Our target is the BRCT domain of Drosophila melanogaster replication factor C subunit 1: GSPDCLSGLTFVVTGVLESMEREEAESVIKEYGGKVMTVVGKKLKYLVVGEEAGPKKLAVAEELNIPILSEDGLFDLIREKSGIAKQVKEE

Our starting binder is an antibody Fv: VH: QVQLVQSGAEVKKPGASVKVSCKASGYTSTDYFMEWVRQAPRQGLEWMGEIRFDIGATRLNQKFKDRVTMTRDTSTSTVYMELSSLRSEDTAVYYCARNELWSYDIYWGQGTLVTVSS VL: DIVMTQTPLSLSVTPGQPASISCRSSQSVDDPEVPLHLYWYLHKPGQPPQLLIYEASNRASGVPDRFSGSGSGTDFTLKISRVEAEDVGVYYCMQEGVKQDTFGGGTKVEIK

Structure prediction before any mutation:
Amino acid sequence: GSPDCLSGLTFVVTGVLESMEREEAESVIKEYGGKVMTVVGKKLKYLVVGEEAGPKKLAVAEELNIPILSEDGLFDLIREKSGIAKQVKEE
Amino acid sequence: QVQLVQSGAEVKKPGASVKVSCKASGYTSTDYFMEWVRQAPRQGLEWMGEIRFDIGATRLNQKFKDRVTMTRDTSTSTVYMELSSLRSEDTAVYYCARNELWSYDIYWGQGTLVTVSS
Amino acid sequence: DIVMTQTPLSLSVTPGQPASISCRSSQSVDDPEVPLHLYWYLHKPGQPPQLLIYEASNRASGVPDRFSGSGSGTDFTLKISRVEAEDVGVYYCMQEGVKQDTFGGGTKVEIK
Repeated sequence: GSPDCLSGLTFVVTGVLESMEREEAESVIKEYGGKVMTVVGKKLKYLVVGEEAGPKKLAVAEELNIPILSEDGLFDLIREKSGIAKQVKEE
Repeated sequence: QVQLVQSGAEVKKPGASVKVSCKASGYTSTDYFMEWVRQAPRQGLEWMGEIRFDIGATRLNQKFKDRVTMTRDTSTSTVYMELSSLRSEDTAVYYCARNELWSYDIYWGQGTLVTVSS
Repeated sequence: DIVMTQTPLSLSVTPGQPASISCRSSQSVDDPEVPLHLYWYLHKPGQPPQLLIYEASNRASGVPDRFSGSGSGTDFTLKISRVEAEDVGVYYCMQEGVKQDTFGGGTKVEIK
């Protein structure tokens, strides 16, 4: 395992991201120790939302009080947790 | 290990309010839900609602929505459930339960008996 | 709102015999976009409730393997392969919905 800044955190990625494919974003999350889920449930820590995100997933996240991150928000979270400037896109 | 201690038993008159506290101790994060479940005499378990401790957001049983308030104090690791406009059918044991965000571990308080009588 | 109906209301079981408890929800849990999550709890006299099964079929930590859960859609079952004296209590199914959670009415299990 990685001494990962996202360890213990769970994510779902939905919609079209600006700079990367969903699978690539999921790989970045995993590389930093996060866990990627496919279903939004109340134990989800973050929903990462791009353009045209699924409306049901958004509605469920809102009802369950799941924090929402943009693509930039995901990178900001990684930077904050790792204490390192934003270098994550080069993997 | 996580331990939950609830405030003591209460006797109230109809129309009053009650505020039950639930204090967590041990090695704890803020990543959990505090659930509230009650059981009236000769009745089953009834979910009242929950507060997500890290952000303070709540989900409440619609039956109680207008009468229940859940709050937390992050500095003392304490959650409060306040039920207003009490009726005799609110007589019950009220349990808090810490439901971990990243696992299915759940830790229960000892229960608080609230008696509503005229 | 979702209604959770348990059957039977009570069971009287000879020690060492199996028990089976059914739970039926008024709404299906088959929509992967709006999941309903099914749990089983045991409430023993004088103790707080304890979690037995999460997500329909997974045993909670410390729960003996004689307990098993199954089901999908609207129909769920808890089985105890060999009932022991410490298994006495009231068993509840519970669904975790998007808006709220709902317990079933309970099934009392006792030893005869």

The site centres on a loop from V39 to K45, which carries three lysines, K42, K43 and K45. Around it lie the helical residues K56, K57, V60, E63 and L64, a loop from N65 to P67, and the stretch from G8 to T10. Target residues have no prefix, while H: and L: mark the binder's heavy and light chains, each numbered sequentially. All the structures and binding effects we discuss are computed predictions, not measurements. Each trial is compared with the parent sequence, the best design up to that point.

We begin in CDR-L1, with P to A at position L:35. The modelled interface improves greatly. Proline rests against V39, whereas alanine makes a backbone-to-backbone hydrogen bond with V40, and nearby L:E33 gains one with V40 too. Proline has no amide hydrogen and restricts the backbone, so replacing it probably lets the two loops pair up. Although L:V98 loses its contact with L64, the alanine goes into the parent sequence.

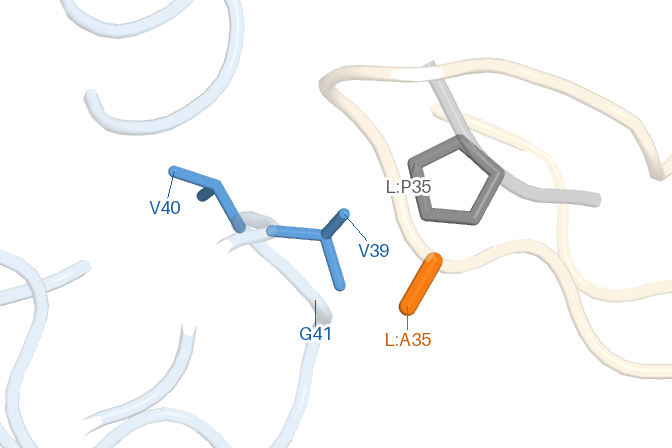
P to A at position L:35 near V39, V40 and G41, with the old binder laid onto the new pose, the old side chain gray, the new one orange and target residues blue. Only one of the repeated predictions is pictured each time, with dashes for its possible hydrogen bonds; the text follows the consensus of the predictions, so the two can differ.

Trial 2 combines R to P at position H:59, in CDR-H2, with P to A at position L:32, in CDR-L1. The modelled interface deteriorates sharply. H:R59 lies against L64, while proline keeps no steady contact. Its neighbours let go as well: H:D54 of K45, and H:A57 and H:T58 of N65. Position L:32 only grazes the target either way, so the disturbed CDR-H2 is the likelier cause, though the pair doesn't isolate it.

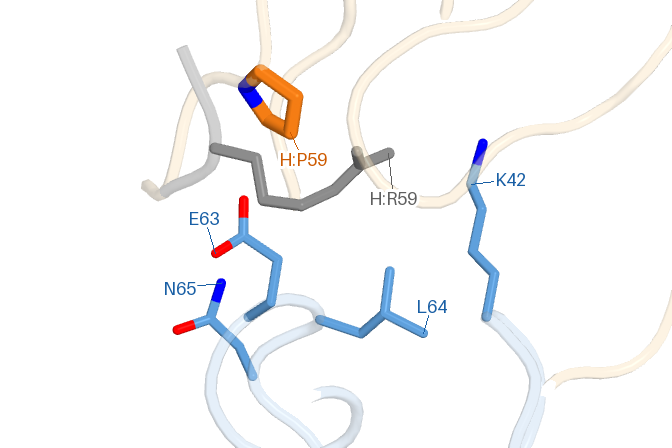
R to P at position H:59, with K42, E63, L64 and N65.

Next come L to I at position H:101, in CDR-H3, and A to G at position L:35. Together they make the modelled interface deteriorate. Isoleucine sits against K43 as leucine does, but glycine loses the hydrogen bond to V40 and just brushes V39. Glycine has an amide hydrogen too, so it may simply be too flexible to hold the pairing. We can't exclude a cost from isoleucine.

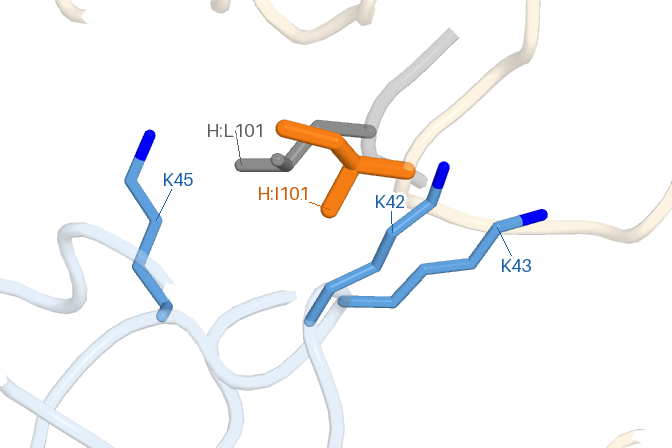
L to I at position H:101, with K42, K43 and K45.

With W to F at position H:102, in CDR-H3, the modelled interface improves. Both rings lie against G8, L9 and K45. Elsewhere, L:E96 loses its salt bridge to K42 and L:K99 its contact with E63, so the contacts don't explain the gain. Perhaps the smaller ring fits this patch more comfortably. We carry the phenylalanine forward.

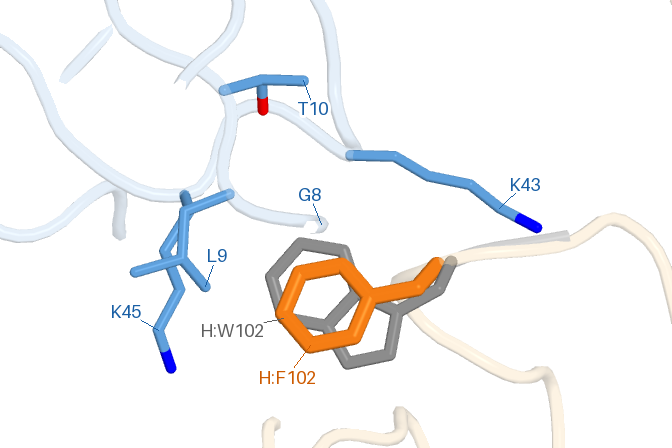
W to F at position H:102, with G8, L9, T10, K43 and K45.

Trial 5, V to F at position L:34, leaves the modelled interface about the same. Valine touches V60, and the larger ring also reaches V40, K56 and K57. Meanwhile its CDR-L1 neighbour L:E33 stops packing against those two lysines. One residue seems to take over surface from another with little net benefit, and the parent sequence keeps valine.

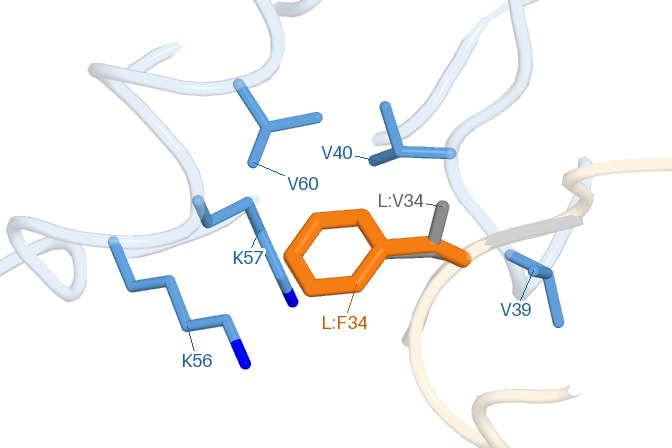
V to F at position L:34, with V39, V40, K56, K57 and V60.

Now take N to Q at position H:99, in CDR-H3, with D to Y at position L:31, in CDR-L1. Here the modelled interface deteriorates. The longer amide hydrogen-bonds to K42 instead of K43. Tyrosine gives up the aspartate's salt bridge to K56 and finds no lasting partner. The cost could come from redirecting the amide, from accommodating the bulky ring, or from both.

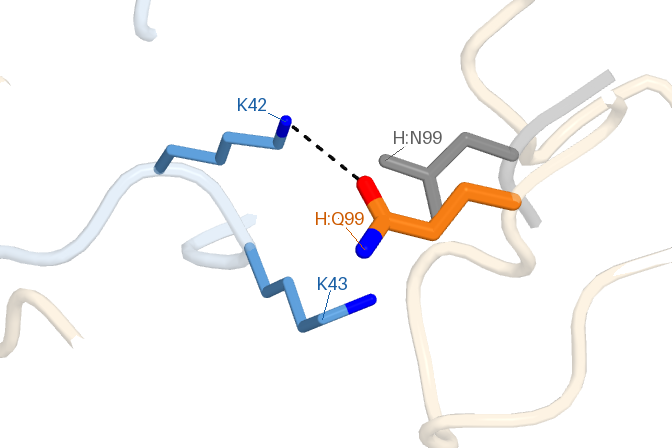
N to Q at position H:99, with K42 and K43.

Trial 7 is a single substitution, E to T at position L:33, and the modelled interface deteriorates. Glutamate lies along K56 and K57 while its backbone bonds to that of V40. Threonine keeps only the K56 contact. A short side chain that branches next to the backbone may be a poor fit for this part of the loop.

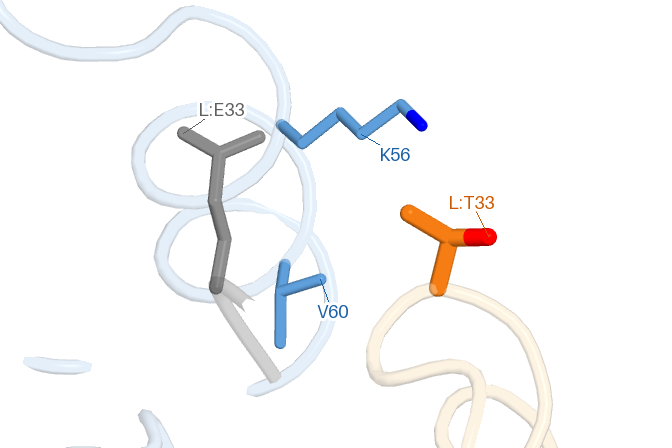
E to T at position L:33, with K56 and V60 and the old binder laid onto the new pose.

Back in CDR-H2, we have R to S at position H:59. The modelled interface deteriorates severely. Serine makes no steady contact where arginine reaches L64. H:T58 also loses its backbone hydrogen bond to N65, and H:R52 comes off P67, despite new contacts from CDR-L3. Arginine's charge sits close to K42 and might look like a liability, yet its long side chain appears to steady this whole edge of the interface.

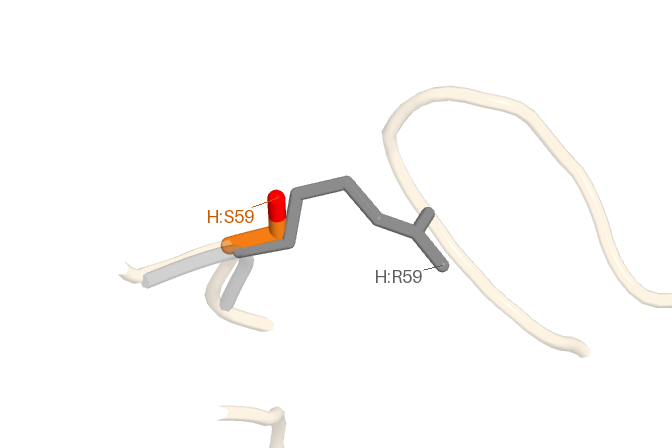
R to S at position H:59, with the old binder laid onto the new pose and no target residue near enough to draw.

Trial 9 pairs R to N at position H:52, in CDR-H2, with F to P at position H:102. The result is a large deterioration of the modelled interface. Arginine hydrogen-bonds to the L44 backbone and leans on P67, while asparagine only skims N65. Proline trades the aromatic packing against G8, L9 and K45 for glancing contacts. Both substitutions remove reach, and we can't divide the cost between them.

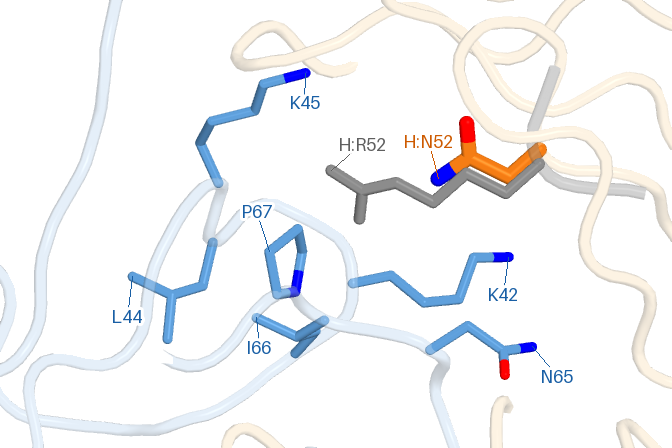
R to N at position H:52, with K42, L44, K45, N65, I66 and P67.

With R to Y at position H:52 and E to M at position H:100, the modelled interface deteriorates. Tyrosine hydrogen-bonds to K45 and touches N65, but gives up L44 and P67. In CDR-H3, methionine preserves the backbone hydrogen bond to K43, though H:F102 loses its packing against L9 and K45. Removing a positive charge beside K45 apparently doesn't make up for what this pair disturbs.

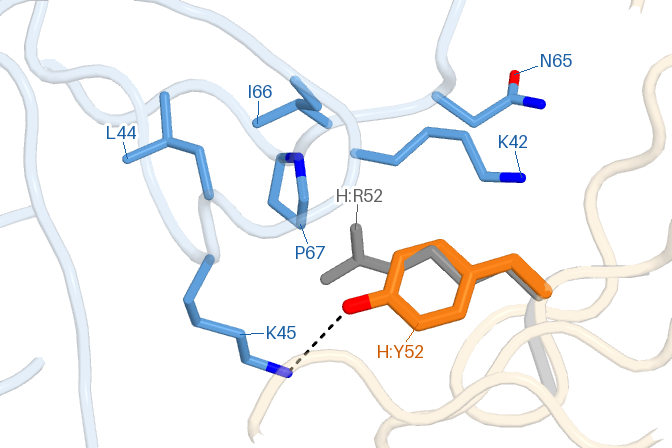
R to Y at position H:52, with K42, L44, K45, N65, I66 and P67.

Trial 11 brings F to M at position H:33, in CDR-H1, and E to L at position L:33. The modelled interface is essentially unchanged. Methionine covers K42 as phenylalanine does. Leucine keeps K56 but loses K57 and the V40 bond, just as threonine does, so those contacts may not be essential. Leucine may suit the loop better than threonine, or methionine may offset a loss. Neither substitution is kept.

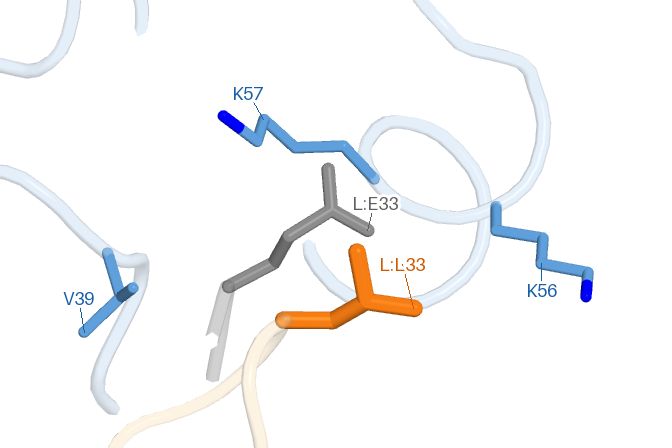
E to L at position L:33, with V39, K56 and K57.

Then we have F to L at position H:33 with Y to S at position H:104, in CDR-H3. The modelled interface improves. Leucine still lies against K42, while serine largely gives up the tyrosine's contact with K43. H:R52 gains a hydrogen bond to the K42 backbone, touches N65 as H:I55 leaves it, and no longer sits close to the charge of K45. Smaller side chains may give that arginine room to settle. Both substitutions enter the parent sequence, with the credit belonging to the pair.

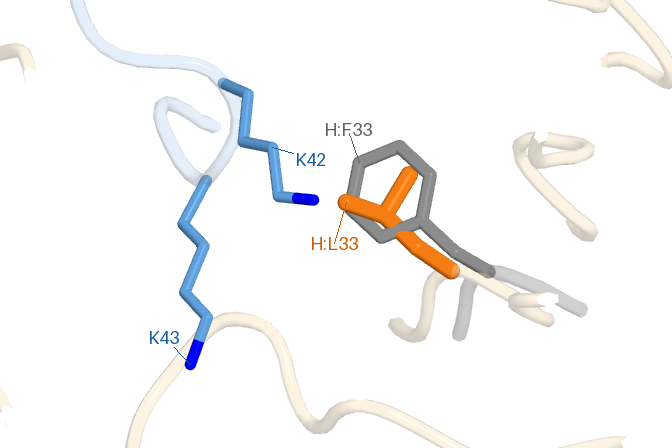
F to L at position H:33, with K42 and K43.

After N to M at position H:99, the modelled interface holds roughly steady. The asparagine's hydrogen bond to K43 gives way to packing against K42 and K43. Lysine has a long hydrocarbon stem beneath its charge, so a nonpolar contact can plausibly stand in for a polar one. The parent sequence retains asparagine.

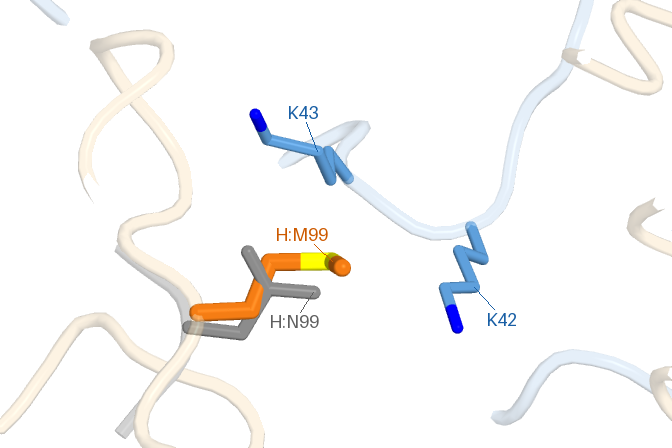
N to M at position H:99, with K42 and K43.

In trial 14, R to D at position H:59, the modelled interface deteriorates sharply. An acid near K42 sounds attractive, but aspartate forms no salt bridge and hardly reaches L64. H:R52 loses N65 and P67, and H:E35 loses its salt bridge to K42. As with serine, a short side chain seems unable to support the surrounding contacts.

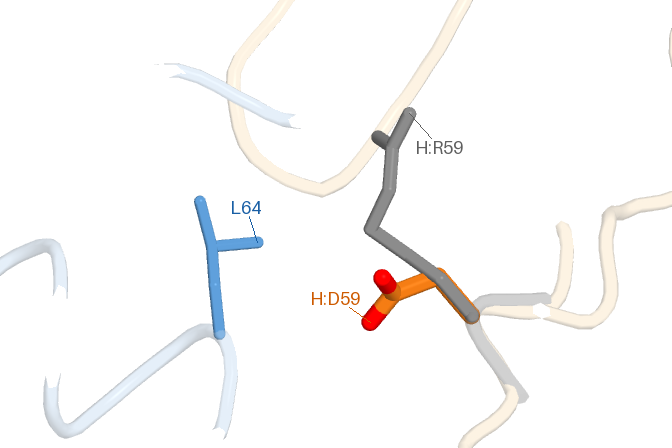
R to D at position H:59, with L64 and the old binder laid onto the new pose.

What about R to K at position H:59? The modelled interface deteriorates, though less steeply. Lysine keeps the L64 contact and avoids the close approach to the charge of K42, but H:R52 again loses P67. Length, perhaps helped by positive charge, seems to supply part of what this position needs, and arginine's broad guanidinium group may supply the rest.

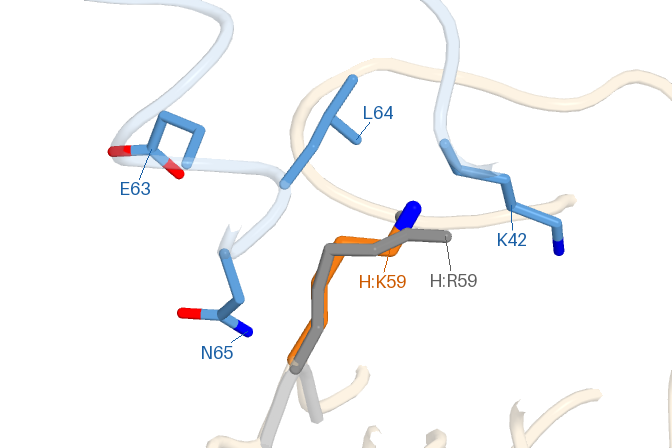
R to K at position H:59, with K42, E63, L64 and N65.

Trial 16 combines T to Q at position H:58 with D to E at position L:31, and the modelled interface shows no real change. The hydrogen bond to N65 survives, as we might expect for one made by the binder's backbone. Glutamate loses the salt bridge to K56, which suggests that this bridge is dispensable, unless glutamine compensates. The parent sequence stays as it is.

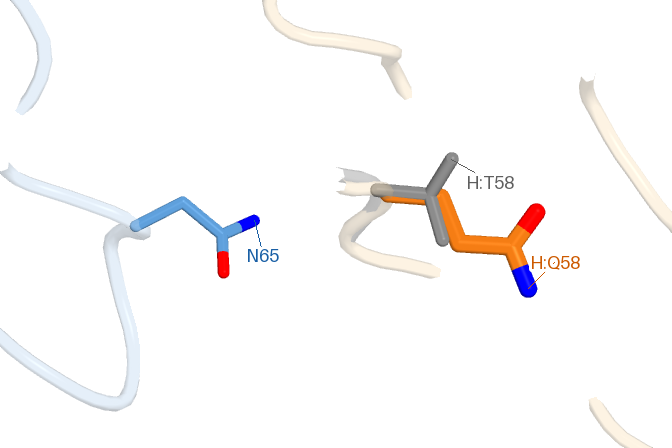
T to Q at position H:58, with N65.

Now consider D to S at position H:54, in CDR-H2, with D to S at position L:101, in CDR-L3. The modelled interface deteriorates. The aspartates form salt bridges to K45 and K42 respectively, and the serines scarcely reach those lysines. L:E96 picks up a bridge to K42, apparently without making good the loss. At least one of the two acids seems to matter, and both stay.

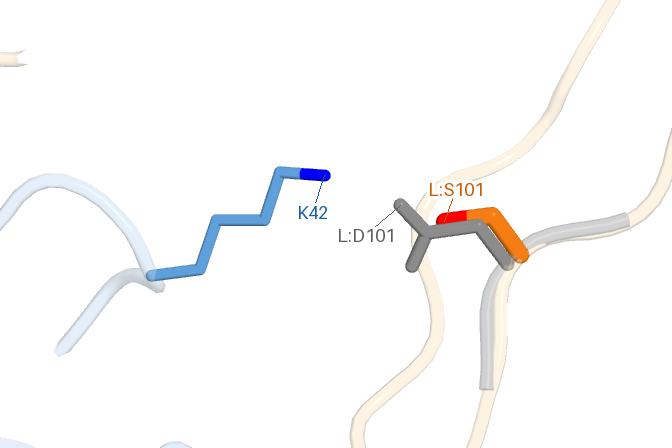
D to S at position L:101, with K42.

That leaves the design from trial 12 as the best overall: VH: QVQLVQSGAEVKKPGASVKVSCKASGYTSTDYLMEWVRQAPRQGLEWMGEIRFDIGATRLNQKFKDRVTMTRDTSTSTVYMELSSLRSEDTAVYYCARNELFSSDIYWGQGTLVTVSS VL: DIVMTQTPLSLSVTPGQPASISCRSSQSVDDPEVALHLYWYLHKPGQPPQLLIYEASNRASGVPDRFSGSGSGTDFTLKISRVEAEDVGVYYCMQEGVKQDTFGGGTKVEIK

It carries P to A at position L:35, W to F at position H:102, F to L at position H:33 and Y to S at position H:104. Its interface is predicted with confidence and is greatly improved over the starting model.

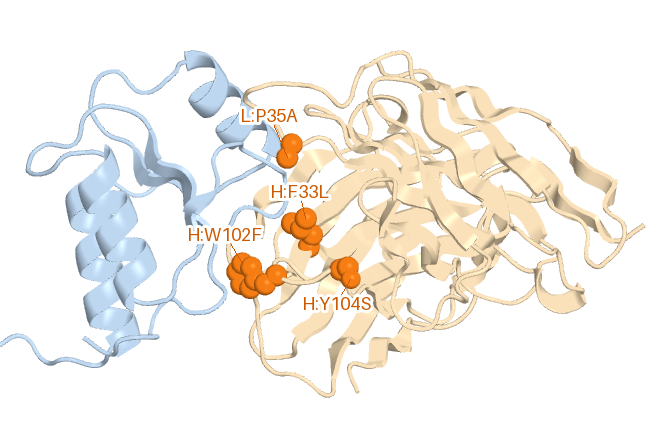
The whole final complex, with the target pale blue, the binder pale orange and side chains that differ from the start as orange spheres.

So what does this target want? The predictions favor acids around its lysine-rich loop, with H:E35, H:E50 and L:D101 facing K42, and H:D31 and H:D54 facing K45, although only H:D54 and L:D101 are tested, and only together. K43 is held by CDR-H3 hydrogen bonds and by H:L101. The predictions also favor alanine at L:35 for backbone pairing with V40, phenylalanine at H:102 against G8, L9 and K45, and leucine at H:33 together with serine at H:104. Despite all those lysines, they favor two arginines: clearly at H:59, reaching L64, and probably at H:52, bonding to the target's backbone.

There appears to be more latitude at L:34, H:99 and H:58. The choices to avoid, in these models, are proline or a short side chain at H:59, proline and probably glycine at L:35, threonine at L:33, and removing the acids at H:54 and L:101 together.